A binder for this site on an N-acetyltransferase from Bacillota had to meet two chemical demands at once. The site combined a strand, whose backbone offered hydrogen bonds, with a helix on which greasy side chains lay among charged ones. The binder was a nanobody, numbered here sequentially along its chain rather than by an antibody scheme.

Target sequence: MRELYGNERFEERIAKLVKNVSISLIARNDDGLIVGVLFGLTDFCYWLYITDLGVDRDYERQGIATKLMKTAHELAGGEKNIAVYLIANENAEAFYEKLGMVKSNDVMQYNHIEWTGWTVK

Starting nanobody: EVQLVESGGGLVQPGGSLTLSCAASGSISSLLLTAWYRQAPGKKRELVAGIQSSGKTFYMDSVKGRFTISRDNAKNSVYLQMNSLRAEDTAVYYCAAFQLGGSSFDRYWGQGTLVTVSS

This is the structural model for those sequences.
Amino acid sequence: MRELYGNERFEERIAKLVKNVSISLIARNDDGLIVGVLFGLTDFCYWLYITDLGVDRDYERQGIATKLMKTAHELAGGEKNIAVYLIANENAEAFYEKLGMVKSNDVMQYNHIEWTGWTVK
Amino acid sequence: EVQLVESGGGLVQPGGSLTLSCAASGSISSLLLTAWYRQAPGKKRELVAGIQSSGKTFYMDSVKGRFTISRDNAKNSVYLQMNSLRAEDTAVYYCAAFQLGGSSFDRYWGQGTLVTVSS
């Protein structure tokens, strides 16, 4: 689970993501502040890939990530029709397992990207 | 907790049009998703169209090009414009809201509005 984006330098990237993803859910608190986001790609038939899921650290443990995941699943076509995939960092595996997700050892990747915590590409 | 009130249903001939409205008691800009579902007699309730918190929309295949979902944040309302109506569109239409707060994954429903497409 990624940290919530709160840096203005990411605004252009967020706008591009919203334009290109199938699912873009933004959770706001009562003051309108963004406290959580989910972006996903789906064919609306079989597959949902969660590309980003983040919750503000001050709002963790309030069920926001769970609600975002479940809302995205329903929007894509529901639990009976849609398989959900994501790449989890090590710190988030227990959370996804509580949601009923399992690790898969048949996922193939071709990843030449040098990822940093500051630059998401 | 958001409360939803639908209106605009009625009897219409095939090929006709209706606009459904869903008024929310709170700000719709804070909802994760606002959607229209429908349930025909003897069938499961199905998701027809939705508008995500980002503003992105989606439609089930059978209504694409005929139905348009929109929202007006100032009026806290979501609309479903239904054109080129067919007999198979006959159903009770429900507005649903996916709210951030509250317990688990409960969506909130309106009471429904009946749309009948008949000669």

Every structure and every change in binding below came from a computational model, and none was measured.

## Round 1: L100I

L100I, in CDR3, greatly reduced predicted binding relative to the starting design. The binder's Leu100 had rested against target Ala27 and Ile64, but the isoleucine variant could not be placed reliably. The two side chains are equal in size, which suggests that branching next to the backbone suited this spot poorly.

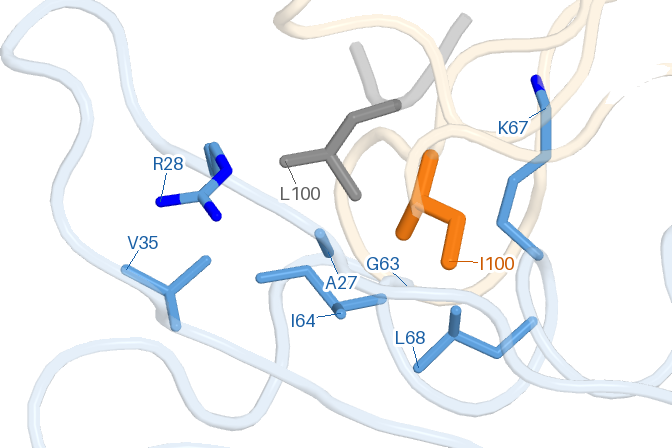
L100I is overlaid on the earlier pose, with the old side chain in gray, the new one in orange, and target residues including Ala27 and Ile64 in blue. These views use one predicted model apiece and draw its polar contacts as dashes; the description keeps to bonds found in a majority of the models.

## Round 2: S53E

With S53E, in CDR2, the nanobody was predicted to bind far worse. Its Ser53 had lain against target Ile26 and hydrogen-bonded to that residue's backbone. Glutamate gave no trustworthy pose, perhaps because a long, charged side chain could not fit so close to the strand.

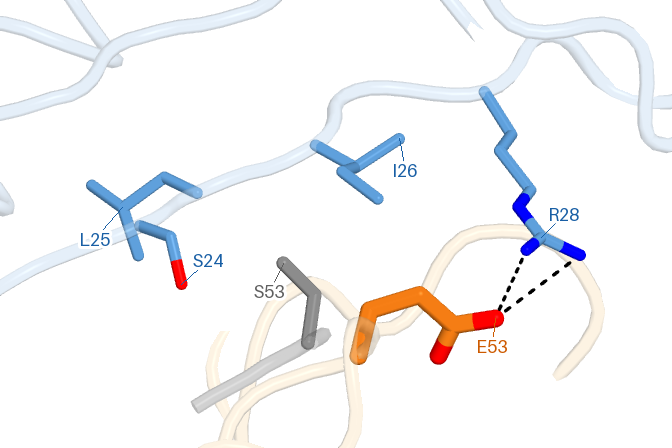
S53E is shown with target Ser24, Leu25, Ile26 and Arg28.

## Round 3: S54A+S104G

S54A+S104G made binding much less likely, by the model. In CDR2, Ser54 had hydrogen-bonded to both the side chain and the backbone of target Ser24, while in CDR3 the backbone of Ser104 had bonded to target Lys67. Alanine lacks a hydroxyl and glycine loosens a loop, so either could have contributed to the lack of a dependable pose.

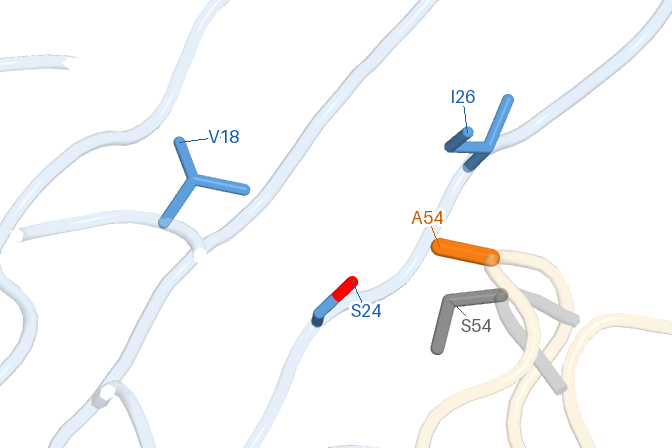
S54A appears beside target Val18, Ser24 and Ile26.

## Round 4: S29D+F58D

Predicted binding fell sharply with S29D+F58D. Ser29 in CDR1 had only grazed target Arg28, whereas Phe58 in CDR2 had covered target Phe44 and Leu75. No convincing complex emerged. A charge facing that hydrophobic patch was the likelier cause, although neither replacement was tried alone.

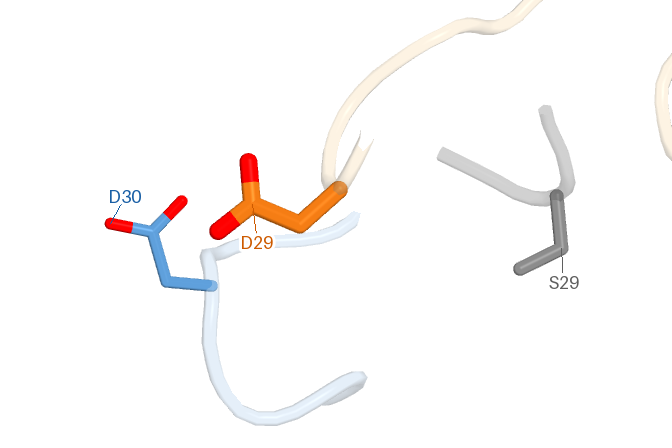
S29D is superimposed on the earlier pose near target Asp30.

## Round 5: S54D

S54D reduced predicted binding. The hydrogen bonds from the binder's Ser54 to target Ser24 gave way to an uncertain pose. Aspartate, like the alanine tried earlier, cannot donate a side-chain hydrogen bond, so this position may have needed a small donor.

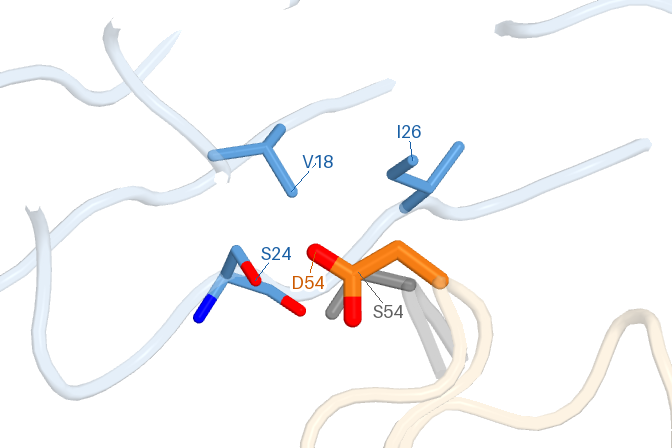
S54D is laid onto the earlier pose beside target Val18, Ser24 and Ile26.

## Round 6: F105E

F105E, in CDR3, improved predicted binding and became the best design so far. The binder's Phe105 had leaned on Lys67, Lys70 and Thr71 of the target helix. Glu105 instead made a backbone hydrogen bond to Lys67, and elsewhere the binder's Phe58 lost touch with target Phe44. A negative charge may have suited the lysine-bearing helix, but no salt bridge appeared, and the contacts did not clearly explain the gain.

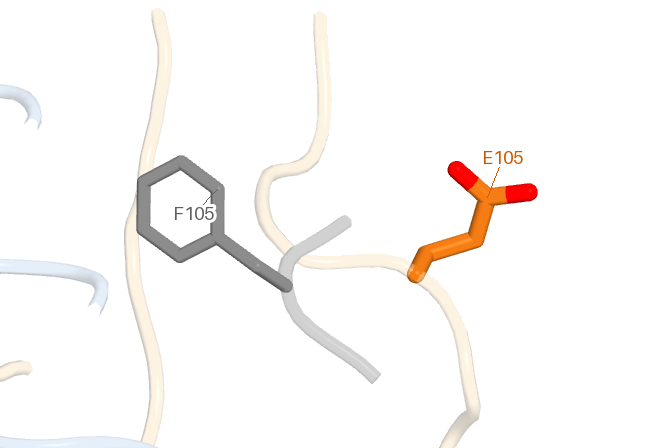
F105E is shown with the old binder laid onto the new pose and no target residue near enough to draw.

## Round 7: L33A+E105F

L33A+E105F was predicted to bind better than the Glu105 design and was carried forward. In CDR1, Leu33 had pressed on target Thr71, whereas Ala33 only brushed target Leu25 and Leu75. The restored Phe105 traded the bond to target Lys67 for contact with Lys70. The binder's Phe58 also regained target Phe44, and its Phe98 reached target Leu75.

This design differed from the start only by L33A, so alanine was preferable in that setting, possibly because it let its neighbours settle closer. Whether restoring phenylalanine helped remained unknown.

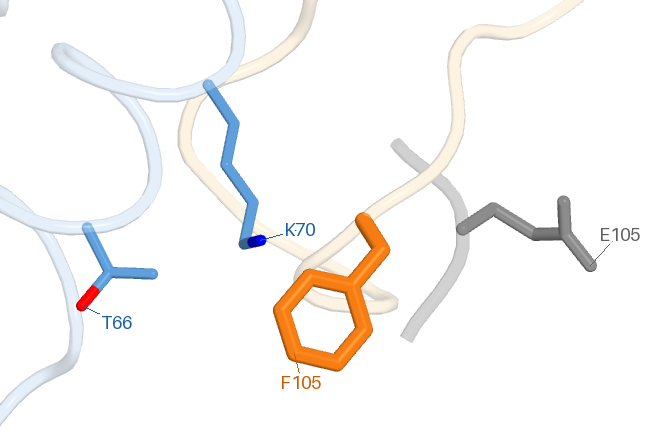
E105F appears with target Thr66 and Lys70, the old binder overlaid on the new pose.

## Round 8: F58W

F58W left the nanobody less likely to bind, by the model, than the best design so far. Its Phe58 had touched both Phe44 and Leu75 on the target, but tryptophan kept only Phe44. The larger ring was probably a poorer match for the shape of this patch.

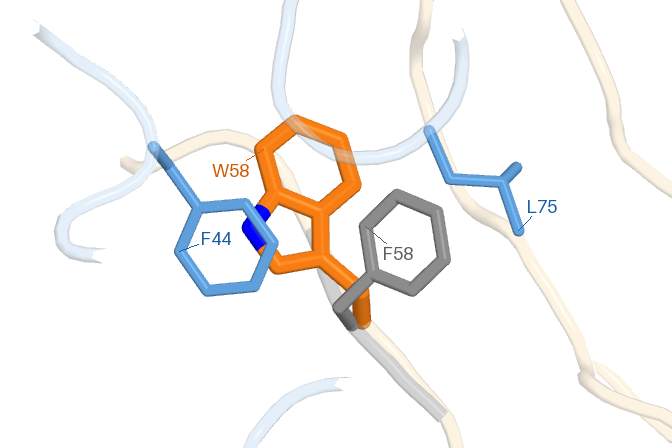
F58W is shown with target Phe44 and Leu75.

## Round 9: L32S

The CDR1 replacement L32S reduced predicted binding. Leu32 had spanned target Ala27, Lys67, Leu68 and Thr71, while serine made a hydrogen bond to the backbone of target Ile26. The binder's Ser53 lost its own bond to that backbone, its Gln52 lost some packing, and its framework Lys44 came near the like charge of target Lys80. Although the binder's Leu100 picked up target Leu68 and Thr71, this apparently did not make up for losing a leucine between strand and helix.

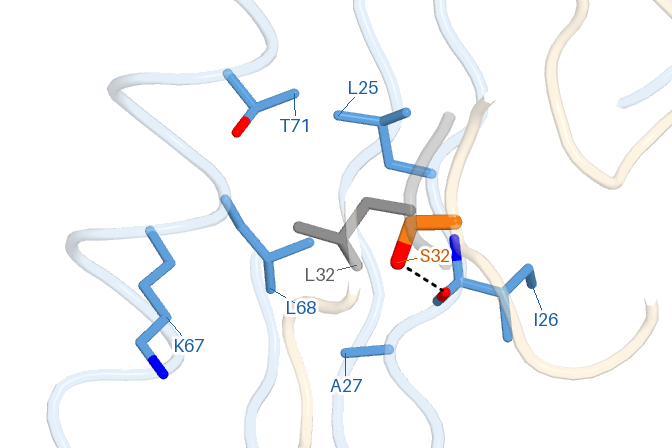
L32S is drawn among target Ile26, Ala27, Lys67, Leu68 and Thr71.

## Round 10: S53I

The S53I variant was predicted to bind much worse. Isoleucine removed the hydroxyl with which the binder's Ser53 had reached the backbone of target Ile26, and the model found no reliable placement. As with glutamate, the likely problems were added bulk and a lost hydrogen bond.

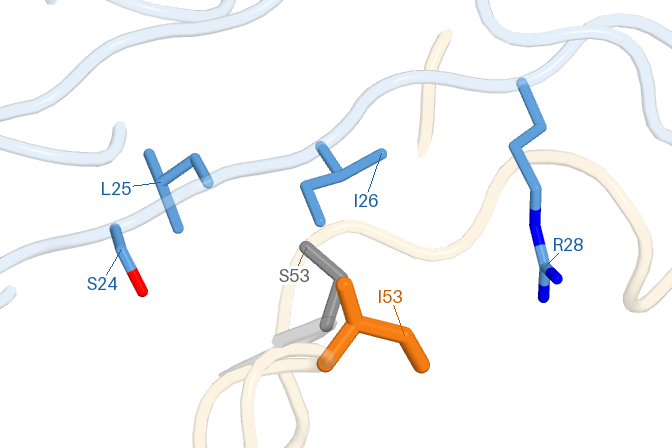
S53I appears alongside target Ser24, Leu25, Ile26 and Arg28.

## Round 11: L100K

L100K caused a large drop in predicted binding. Where the binder's Leu100 had made hydrophobic contact with target Ala27 and Ile64, lysine yielded no credible pose. It would plausibly have put a positive charge in a greasy spot, close to the target's own Lys67.

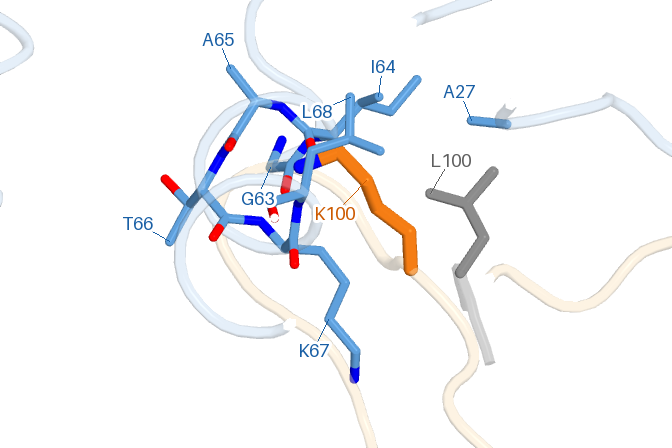
L100K is overlaid on the earlier pose near target Ala27, Ile64, Lys67 and Leu68.

## Round 12: S53T+R107K

By the model, S53T+R107K was far less likely to bind. The binder's Thr53 kept the hydrogen bond to the backbone of target Ile26 but lost serine's packing against that residue. In CDR3, Arg107 had lain against target Glu74 and formed a salt bridge with it, whereas lysine scarcely reached it. Both replacements preserved the chemical class yet lost contacts, and their effects could not be separated.

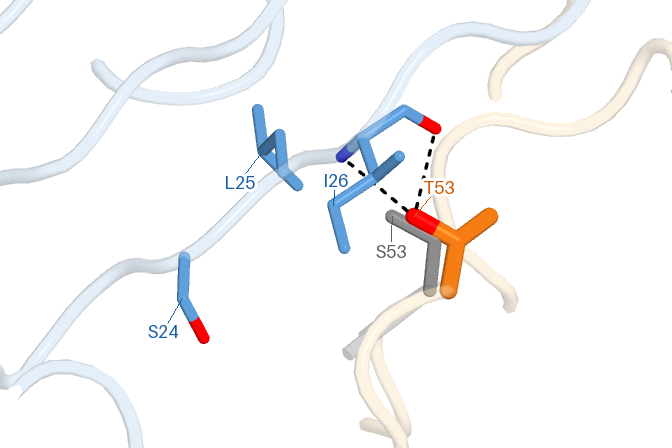
S53T is shown next to target Ser24, Leu25 and Ile26.

## Round 13: L32Y

Predicted binding was greatly reduced by L32Y. The binder's Leu32 had nestled among target Ala27, Lys67, Leu68 and Thr71, and with tyrosine the complex could not be modelled with confidence. Together with the serine result, this suggested a hydrophobic space of limited size, underfilled by serine and overfilled by tyrosine.

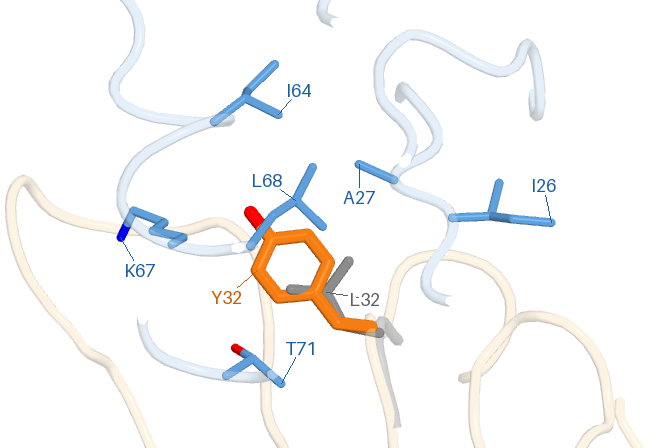
L32Y is drawn with target residues including Ala27, Lys67, Leu68 and Thr71.

## Round 14: F58I

F58I improved predicted binding and joined L33A in the best design so far. Isoleucine kept both of phenylalanine's target partners, Phe44 and Leu75, while the binder's Ser103 lost a backbone hydrogen bond to target Lys67. These contacts did not account for the gain. A compact hydrophobic side chain may simply have fitted better, in keeping with the tryptophan result.

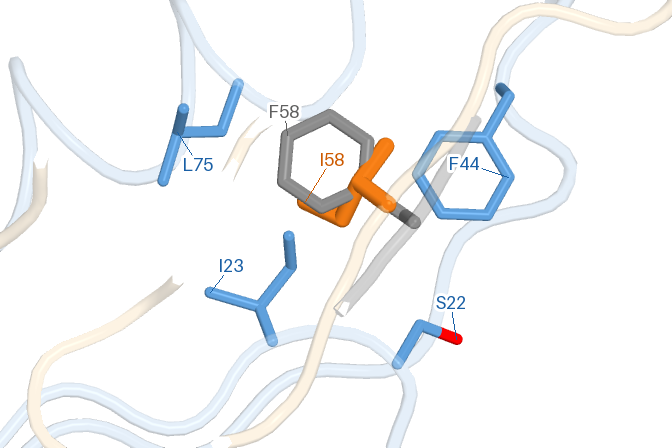
F58I appears with target Ser22, Ile23, Phe44 and Leu75.

## Round 15: S104R

S104R left predicted binding essentially unchanged and was not kept. In the best design so far, the binder's Ser104 made only marginal contact with target Lys67. Arg104 bonded to that lysine through its backbone, but the binder's Leu100 lost an equivalent bond, so the exchange may have cancelled out.

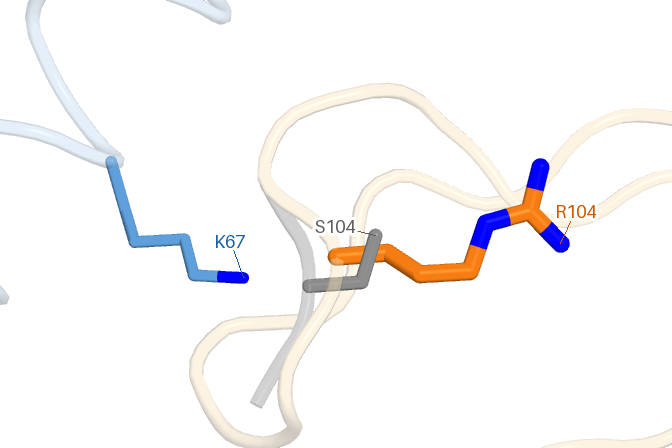
S104R is shown beside target Lys67.

## Round 16: F98I

With F98I, in CDR3, the design was predicted to bind far worse. Phe98 had stretched across Thr71, Glu74 and Leu75 on the target helix, whereas isoleucine reached only Thr71. A backbone bond to target Lys67 also shifted from the binder's Leu100 to its Ser104. The replacement that had suited position 58 seemed here to remove needed breadth.

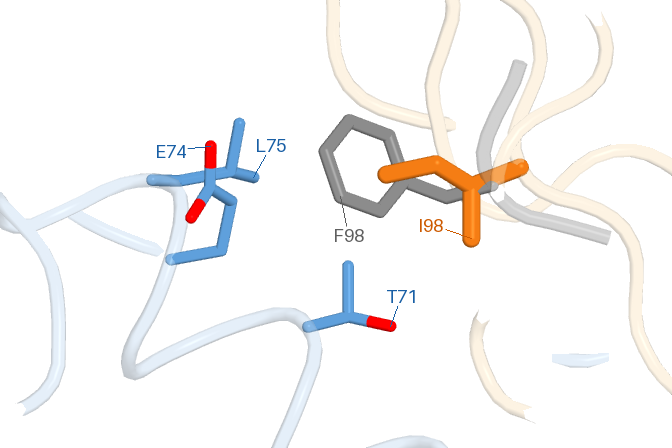
F98I is drawn against target Thr71, Glu74 and Leu75.

## Round 17: Q52D

Q52D, in CDR2, lowered predicted binding. Gln52 had hydrogen-bonded to the backbone of target Ser22 and Ser24 while touching Ile23, Leu25 and Leu75, but aspartate engaged only Ser24. The binder's Ser53 gained a backbone-to-backbone bond with target Ser24 and contact with Leu25, while its Ser54 lost its whole hold on Ser24. The shorter side chain apparently rearranged the loop's bonding at a net cost.

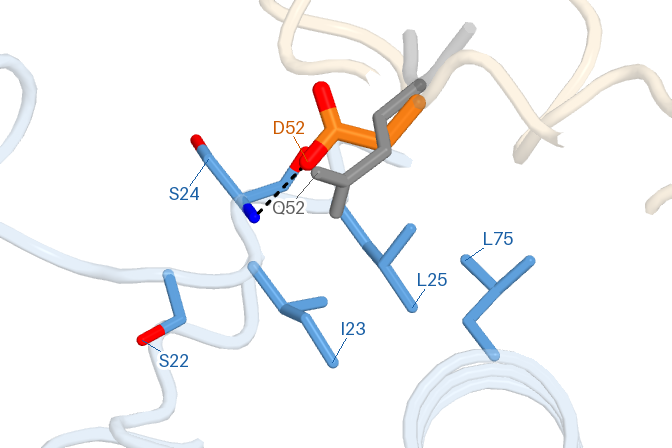
Q52D appears with target Ser22, Ile23, Ser24, Leu25 and Leu75.

## Round 18: Q52L+F98L

Q52L+F98L made the nanobody much less likely to bind, by the model. Its Leu52 lay against target Ile23, Ser24, Leu25 and Leu75 but could not make glutamine's hydrogen bonds. Its Leu98 kept target Thr71 and Leu75 but lost Glu74, which also lost its hydrogen bond from the binder's framework Tyr37. Either replacement, or both, could have been responsible.

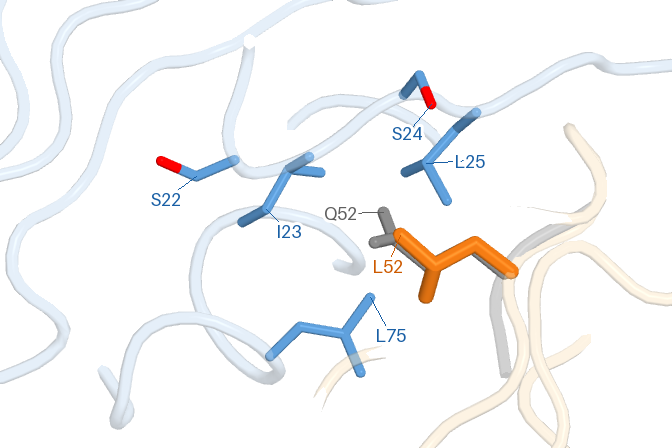
Q52L is shown with target Ser22, Ile23, Ser24, Leu25 and Leu75.

## The best design and what the predictions favored

The best design overall was that of round 14, which differed from the start by L33A+F58I. It was predicted to bind far better than the starting nanobody, with moderate confidence in the modelled interface.

Final sequence: EVQLVESGGGLVQPGGSLTLSCAASGSISSLLATAWYRQAPGKKRELVAGIQSSGKTIYMDSVKGRFTISRDNAKNSVYLQMNSLRAEDTAVYYCAAFQLGGSSFDRYWGQGTLVTVSS

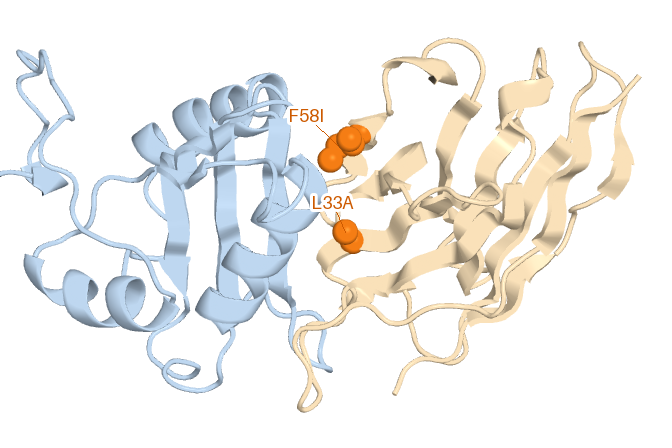
The whole final complex is shown with the target in pale blue, the binder in pale orange, and the side chains changed by L33A+F58I as orange spheres.

Along the target strand, the predictions favored neutral hydrogen-bonding side chains in CDR2: a long glutamine at 52 and small serines at 53 and 54. Between strand and helix, they favored leucines at binder positions 32 and 100. Against the helix they favored the broad ring of the binder's Phe98, with its Tyr37 and Arg107 holding target Glu74 and the CDR3 backbone engaging target Lys67.

Smaller side chains were preferred in two places, alanine at binder position 33 and a still hydrophobic isoleucine at 58, while positions 104 and 105 each tolerated a charged residue. The predictions argued against acidic residues facing the strand, bulk at 53, tryptophan at 58, shrinking Phe98, and changing the size, branching or polarity of the two leucines.